# Side-chain swaps in a minibinder against a bacterial toxin

The target is a bacterial toxin: MPIETQASIFLKDFKKIVTQERGLDIVDRKENLNSLLQLGLTKKNCKHEILNLSVSDYCAGPKPDKDRPGVIWEFGKKISGYDVYIKLKIAEAGSARIAKCISFHIAEFPIINPLKKEKINKRGRGR

The starting minibinder is: NDQDEDEDEYLLDLPTTPAQDQELLRRIRRVRERILQVVPPEFVGQLERVYRHVQSTKNKRRGLSYMNRILRMFREAAAQ

This is the structural model for those sequences.
Amino acid sequence: MPIETQASIFLKDFKKIVTQERGLDIVDRKENLNSLLQLGLTKKNCKHEILNLSVSDYCAGPKPDKDRPGVIWEFGKKISGYDVYIKLKIAEAGSARIAKCISFHIAEFPIINPLKKEKINKRGRGR
Amino acid sequence: NDQDEDEDEYLLDLPTTPAQDQELLRRIRRVRERILQVVPPEFVGQLERVYRHVQSTKNKRRGLSYMNRILRMFREAAAQ
Repeated sequence: MPIETQASIFLKDFKKIVTQERGLDIVDRKENLNSLLQLGLTKKNCKHEILNLSVSDYCAGPKPDKDRPGVIWEFGKKISGYDVYIKLKIAEAGSARIAKCISFHIAEFPIINPLKKEKINKRGRGR
Repeated sequence: NDQDEDEDEYLLDLPTTPAQDQELLRRIRRVRERILQVVPPEFVGQLERVYRHVQSTKNKRRGLSYMNRILRMFREAAAQ
């Protein structure tokens, strides 16, 4: 199936878990904490940014999670003037599912979004 | 355990000499040229922003690695 459709389905399922089930688990990693501090964000603000992700923010995935079953989806968007990578996973914990943010960090390089359709070489700015 | 790196990621952080940086910049430029052969026009702006950053980055190995990831992305799209 087209990756755009797969990403759309993933985001809908992920956000459903976040808002209607067990919430969002932002993994406590030094890189995640440092990025939140640099961006001036709380975990609540981070959750809000994740809930506002769209398919056009897609970067990569699904990719295997080498350490665990399941797959990782990667998104990228500009937040507070910085390019930010966001890696998301739906993990199983017993009979439940957990929406995890594995990574939330400032990108070293500008992000390519392969599903984002930028306008180019058009007469004037439009549409 | 949240690490998703392998042995090759460790090698990207090894220090470089100025001569190695110049060779890496030459390779980065060649990868950019290859990307331009396959990239749809709507992504050229995004590519140029990346290229400008990679030219100024301290870690040229990570810059080249990222450029190669972009090349793979667009070659796979073009093959369809």

Every structure and binding outcome described here comes from prediction, and none has been measured.

## Helix 3 and the target's 109–114 loop

The first variant carries Leu47Ile, and predicted affinity stays about the same. Both leucine and isoleucine at this helix 3 position only graze the target's Ile112, so reshuffling the branching probably changes little at the interface. The starting design remains the template, meaning the best design so far, on which the next variant is built and against which it is judged.

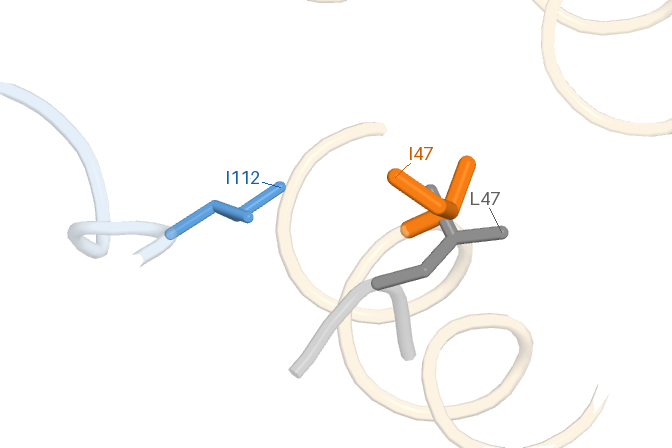
Leu47Ile beside target Ile112, with the old side chain in gray, the new one in orange and the target's residues in blue. Each close-up shows one of several predicted models, with close polar atoms joined by dashes; only those that persist from model to model count as bonds in the text.

Next come Gln3Asp, Thr57Ser and Met73Thr together, and the variant is predicted to bind better. Binder position 3, in the N-terminal loop, has no lasting contact before or after. In the loop following helix 3, Ser57 rests against target Phe109 as the threonine did. On helix 4, Thr73 keeps methionine's contact with target Pro114 but gives up target Ile112. These contacts don't explain the gain, and no single swap can take the credit. All three go into the template.

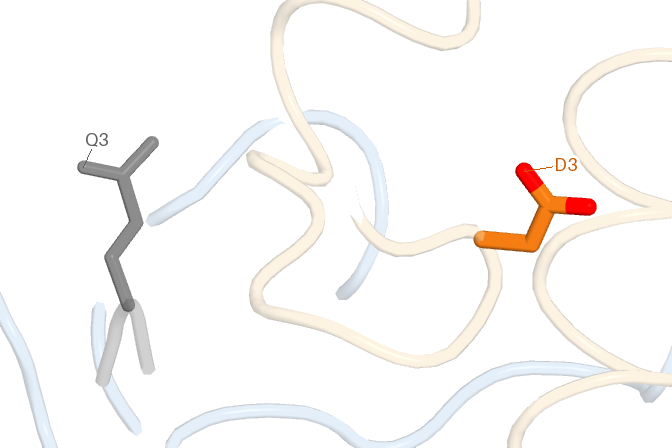
Gln3Asp, with the old binder laid onto the new pose and no target residue near enough to draw.

With Val54Ala, predicted affinity falls sharply. The valine on helix 3 sits against the ring of target Phe109, which alanine hardly reaches, so the likely cost is lost hydrophobic packing. Elsewhere, binder Asp8 gains a salt bridge to target Lys66, while binder Arg69 comes close to the similarly charged target Lys63. Val54 stays.

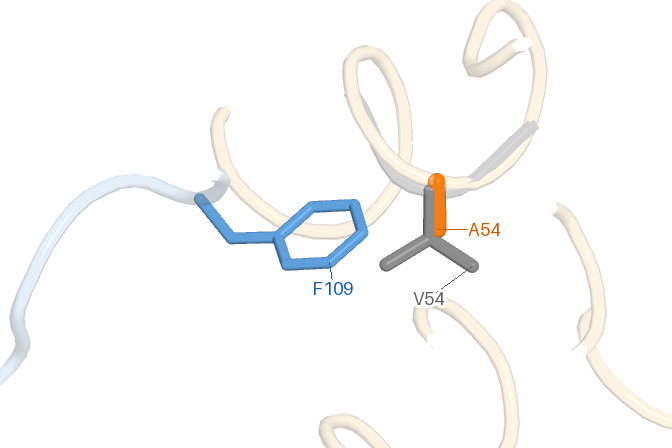
Val54Ala next to target Phe109.

## Where helices 3 and 4 meet the target's strands and loop

Tyr66Met, on helix 4, gives a poorer predicted binder. The tyrosine does two jobs: it lies against target Tyr85 and Phe109, and it hydrogen bonds to that same Tyr85 and to the backbone of target Pro110 and Ile112. Methionine still touches both aromatic rings but makes none of the hydrogen bonds, which suggests that packing alone is not enough here. The template keeps its tyrosine.

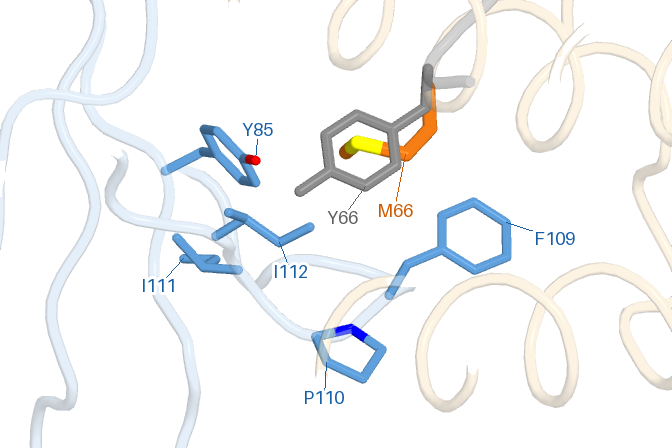
Tyr66Met among target Tyr85, Phe109, Pro110, Ile111 and Ile112.

One turn along the helix, Arg69Trp is predicted to bind much worse. The arginine's salt bridge to Glu74, on a target strand, is replaced by tryptophan contacts with target Cys59 and Ala60. Binder Thr73 also loses touch with target Pro114, and a new salt bridge from binder Arg49 to target Glu118 does not compensate. The large, rigid indole may keep helix 4 from seating well. The swap is dropped.

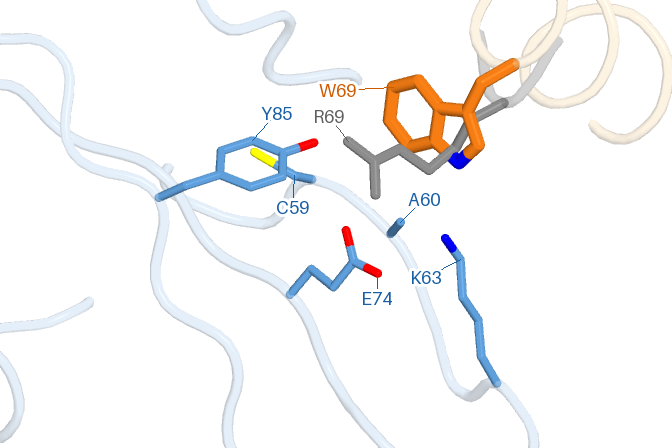
Arg69Trp with target Cys59, Ala60, Lys63, Glu74 and Tyr85.

Combining Glu9Asp, Tyr66Gln and Phe74Tyr makes predicted affinity fall steeply. This variant cannot be placed reliably on the target, so only the old contacts are available. Binder Glu9, on helix 1, has no regular partner in the template, Tyr66 has the network just described, and Phe74 on helix 4 presses against target Ile112. Changing both aromatic residues is a plausible cause, but the effects can't be separated, and none of the swaps is kept.

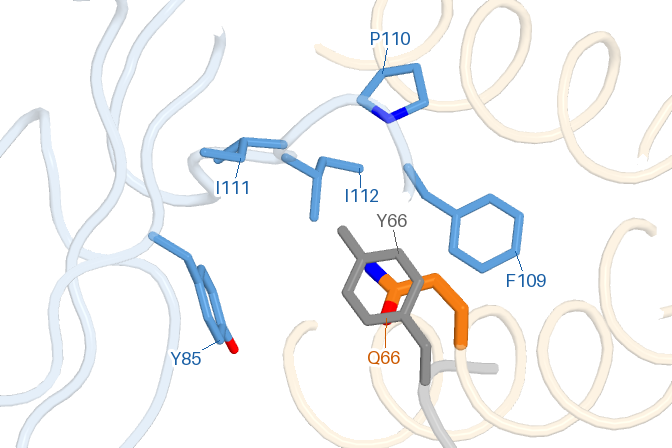
Tyr66Gln with target Tyr85, Phe109, Pro110, Ile111 and Ile112.

The Arg69Ala variant is predicted to bind worse. Alanine loses the salt bridge to target Glu74 and finds nothing in its place. The binder shifts on the target, with its Asp8 and Glu9 now pairing with target Lys66 and Arg29, respectively. A methyl group seems too short to bridge the gap from this position, and arginine stays in the template.

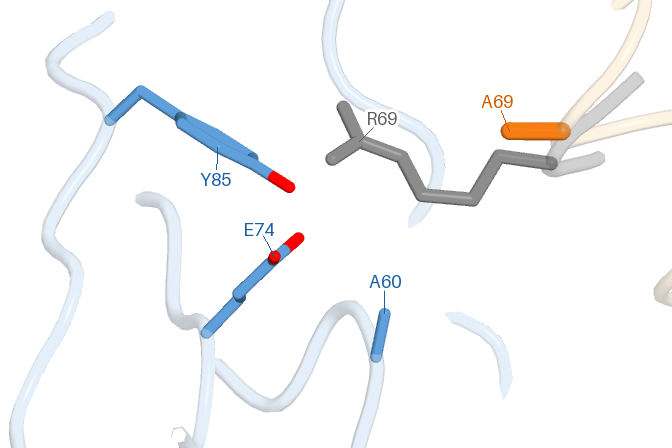
Arg69Ala facing target Ala60, Glu74 and Tyr85.

Val50Met, Asn59His and Tyr66Asn together make a far poorer predicted binder. On helix 3, Met50 holds on to target Pro110 but loses valine's contact with target Ile112. In the binder's loop, His59 leans on target Glu108 and hydrogen bonds to it, where asparagine only brushed that residue and its neighbor Phe109. Binder Asn66 retains just the contact with target Phe109. The losses at 50 and 66 probably outweigh anything gained at 59, though this variant can't apportion them. The template is unchanged.

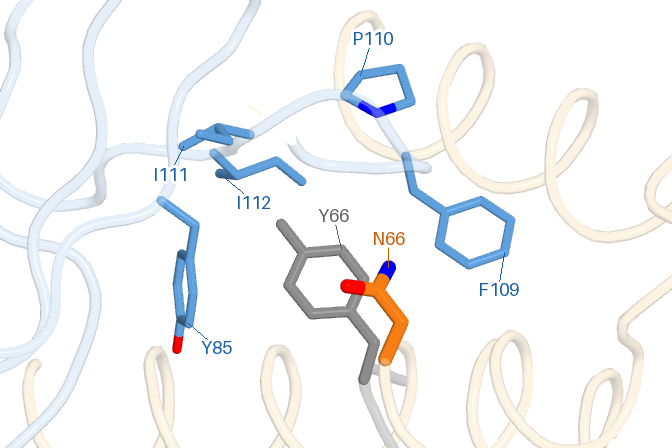
Tyr66Asn surrounded by target Tyr85, Phe109, Pro110, Ile111 and Ile112.

For Gln46Phe, on helix 3, predicted affinity falls a long way. The glutamine lies against target Ile112, which might seem a natural partner for phenylalanine, yet the variant has no dependable modelled placement. Perhaps a stiff ring can't fit where a slim, flexible side chain does, but there are no new contacts to check that against. Gln46 is retained.

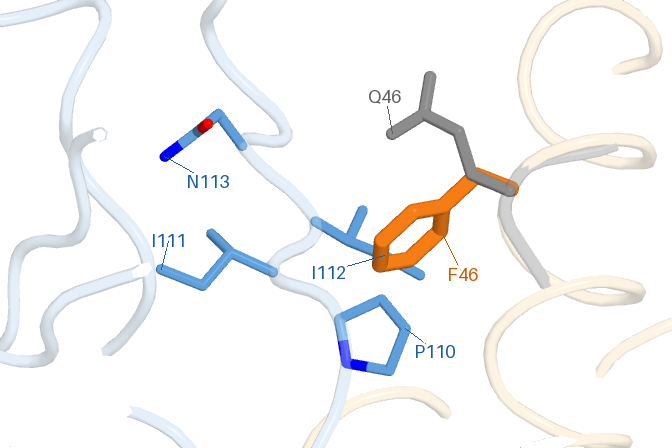
Gln46Phe, with the variant laid onto the template's pose, near target Pro110, Ile111, Ile112 and Asn113.

Tyr66Val is predicted to bind worse. Valine still meets target Phe109, but it loses target Tyr85 and the hydrogen bonds to the target's backbone. New salt bridges from binder Asp2 and Asp3 to target Arg68 and Arg29 don't make up the difference. Taken with the methionine result, this suggests that tyrosine suits the site because it combines a hydrophobic surface with a hydroxyl at its tip. It stays in place.

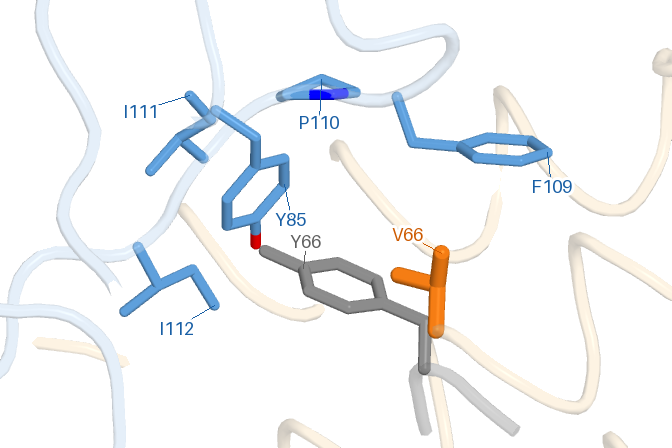
Tyr66Val alongside target Tyr85, Phe109, Pro110, Ile111 and Ile112.

Phe74Leu yields a much poorer predicted binder. Phenylalanine reaches from helix 4 to target Ile112, whereas leucine makes no consistent contact with the target. Both are hydrophobic, so it is presumably the ring's reach and breadth that count. The template keeps Phe74.

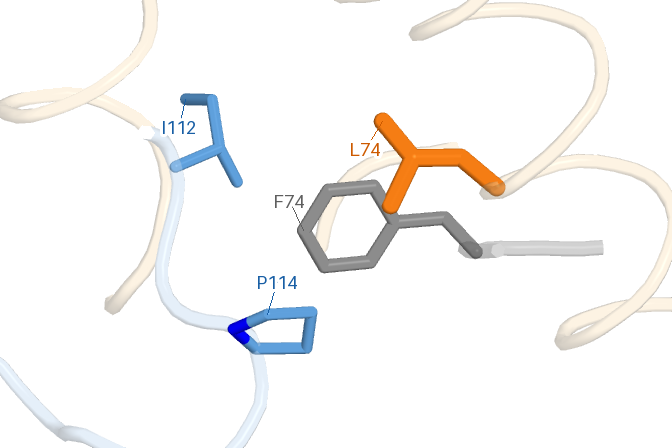
Phe74Leu opposite target Ile112 and Pro114.

## Helix 1 and the rim of the interface

Tyr10Glu leaves predicted affinity essentially level. Neither side chain at this helix 1 position engages the target in a sustained way, which may be why such a large change in chemistry has so little effect. The swap is not carried forward.

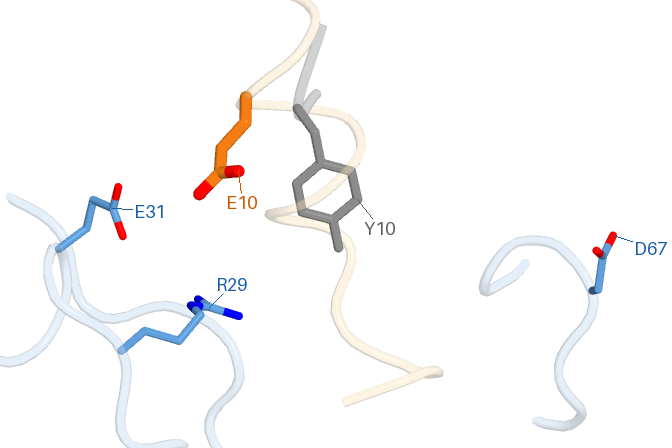
Tyr10Glu with target Arg29, Glu31 and Asp67.

With Glu76Leu, near the end of helix 4, predicted affinity rises. The glutamate has no settled partner, while leucine nestles against Ile3, in a helix at the target's N-terminus. This nonpolar pairing likely extends the buried surface. Changes on helix 1 may contribute too, as binder Asp6 and Asp8 gain salt bridges to target Lys87 and Lys66. Leu76 joins the template.

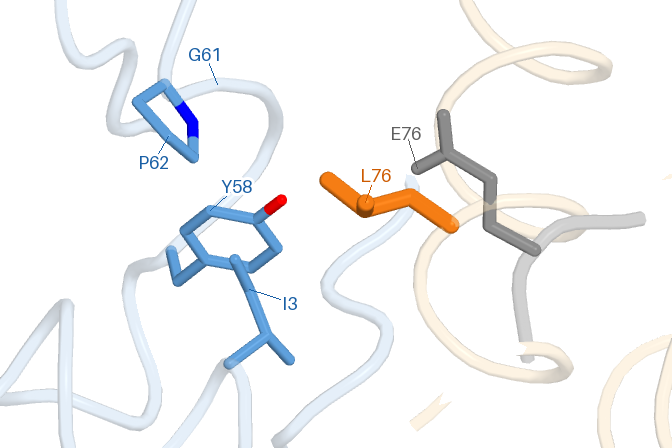
Glu76Leu near target Ile3, Tyr58, Gly61 and Pro62.

## Along the binding faces of helices 3 and 4

Val54Asn is predicted to bind far worse. Asparagine is close to valine in size and still touches target Phe109, but it offers the ring a polar amide, which is costly to take out of water. Binder His53 gains a hydrogen bond to the backbone of target Glu108, while binder Arg49 comes away from target Pro110. Read alongside the alanine variant, this implies that position 54 needs both bulk and nonpolar character. Valine remains.

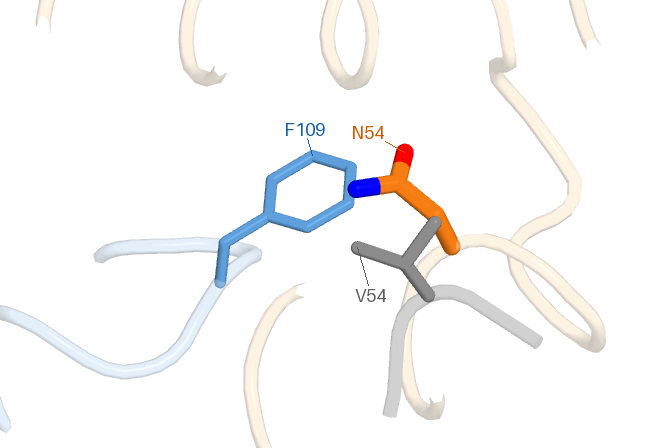
Val54Asn beside target Phe109.

Arg69Met makes a better predicted binder. In the current template, the arginine touches target Ala60 and forms its salt bridge with target Glu74, but it also sits near the positive charge of target Lys87. Methionine gives up the salt bridge, removes that repulsion and lies against target Ala60 and Tyr85. Binder Gln80 loses a contact with target Pro2 along the way.

So the salt bridge appears dispensable, and its loss alone is a weak explanation for the tryptophan and alanine results. A reading that fits all three is that the site favors a long, flexible side chain, with alanine too small and tryptophan too bulky, although those two were tried before Leu76 was present. Met69 enters the template.

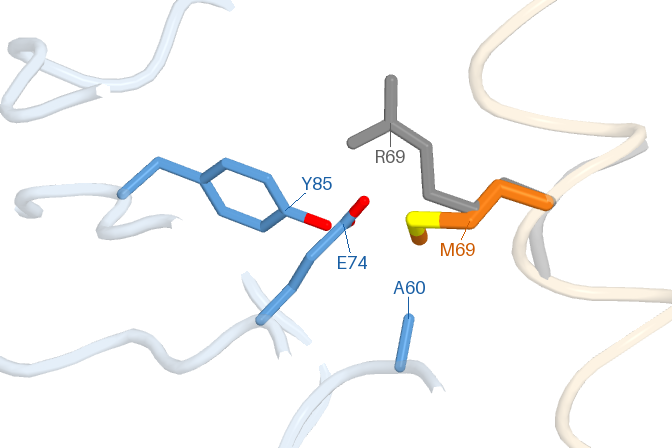
Arg69Met with target Ala60, Glu74 and Tyr85.

Predicted affinity falls heavily with Val50Glu. The valine on helix 3 fits against target Pro110 and Ile112, while glutamate only skims the proline. The binder moves on the target, its Phe43 loses target Ile112 and Pro114, and the charge pairings on helix 1 rearrange. A carboxylate is probably hard to bury against this nonpolar stretch, so the disturbance spreads beyond the swapped residue. Val50 is kept.

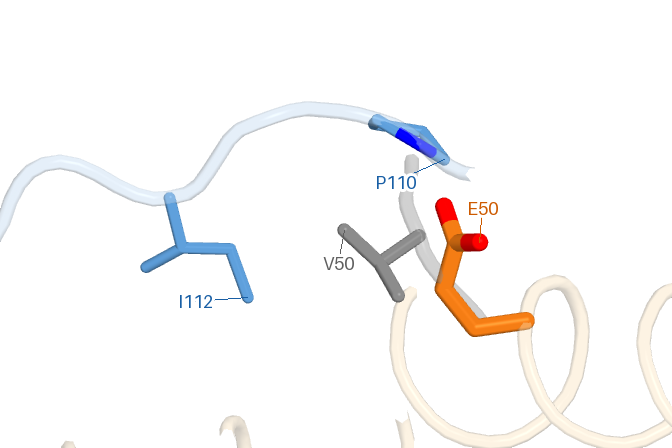
Val50Glu facing target Pro110 and Ile112.

The Ala77Leu variant is predicted to bind better. Alanine at this helix 4 position makes no persistent contact, but leucine reaches both target Ile3 and target Pro114, plausibly filling the space between the target's N-terminal helix and its loop. Binder Gln80 also gains a hydrogen bond to the backbone of target Ile3, and binder Glu5 a salt bridge to target Lys87, while binder Arg62 leaves target Glu108. Leu77 is carried forward.

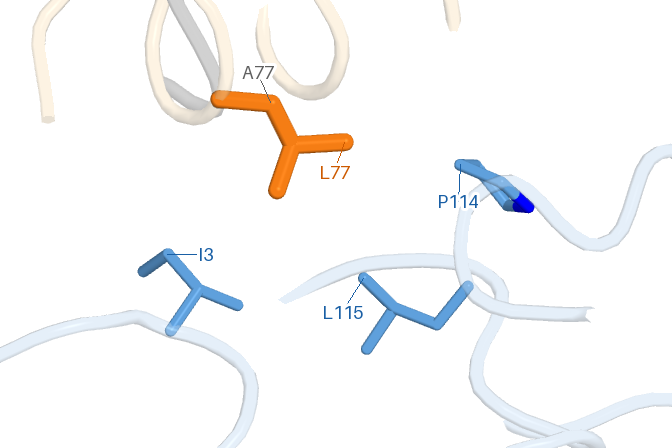
Ala77Leu with target Ile3, Pro114 and Leu115.

## The interface as a whole

The best design overall carries Gln3Asp, Thr57Ser, Arg69Met, Met73Thr, Glu76Leu and Ala77Leu. It is predicted to bind far better than the starting design, and its interface is modelled with confidence.

Its sequence is: NDDDEDEDEYLLDLPTTPAQDQELLRRIRRVRERILQVVPPEFVGQLERVYRHVQSSKNKRRGLSYMNMILRTFRLLAAQ

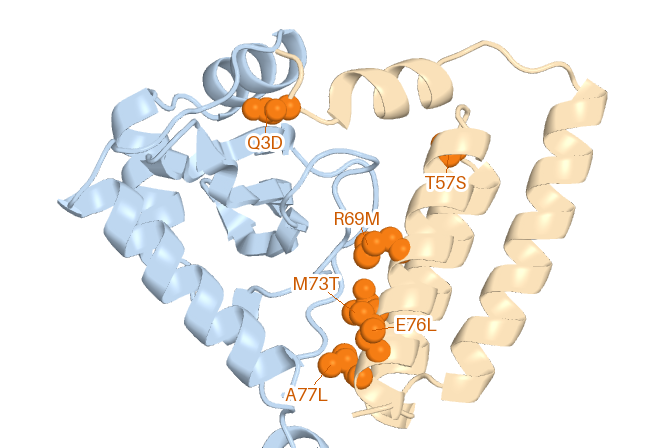
The whole final complex, with the target in pale blue, the binder in pale orange and the side chains that differ from the start as orange spheres.

The predictions favor a binder that covers the target's loop from Phe109 to Pro114 with closely fitting, mostly nonpolar side chains. On helix 3, that means Val50 against target Pro110 and Ile112, and Val54 against target Phe109, with the slender Gln46 alongside. On helix 4, they favor a phenylalanine ring at 74 and a tyrosine at 66, which contacts target Tyr85 and Phe109 while hydrogen bonding to the loop's backbone.

Around that core, they favor more hydrophobic contact from helix 4: a flexible methionine at 69 against target Ala60, and leucines at 76 and 77 reaching target Ile3. The binder's acidic N-terminal stretch pairs with the target's lysines and arginines, but its partners change from variant to variant, so no particular salt bridge stands out as essential. The swaps tried at binder positions 47 and 10 make little predicted difference.

What the predictions disfavor in the binder is a negative charge at 50, a smaller or polar residue at 54, a bulky ring at 46 or 69, a very short side chain at 69, and trading the aromatic residues at 66 and 74 for aliphatic ones.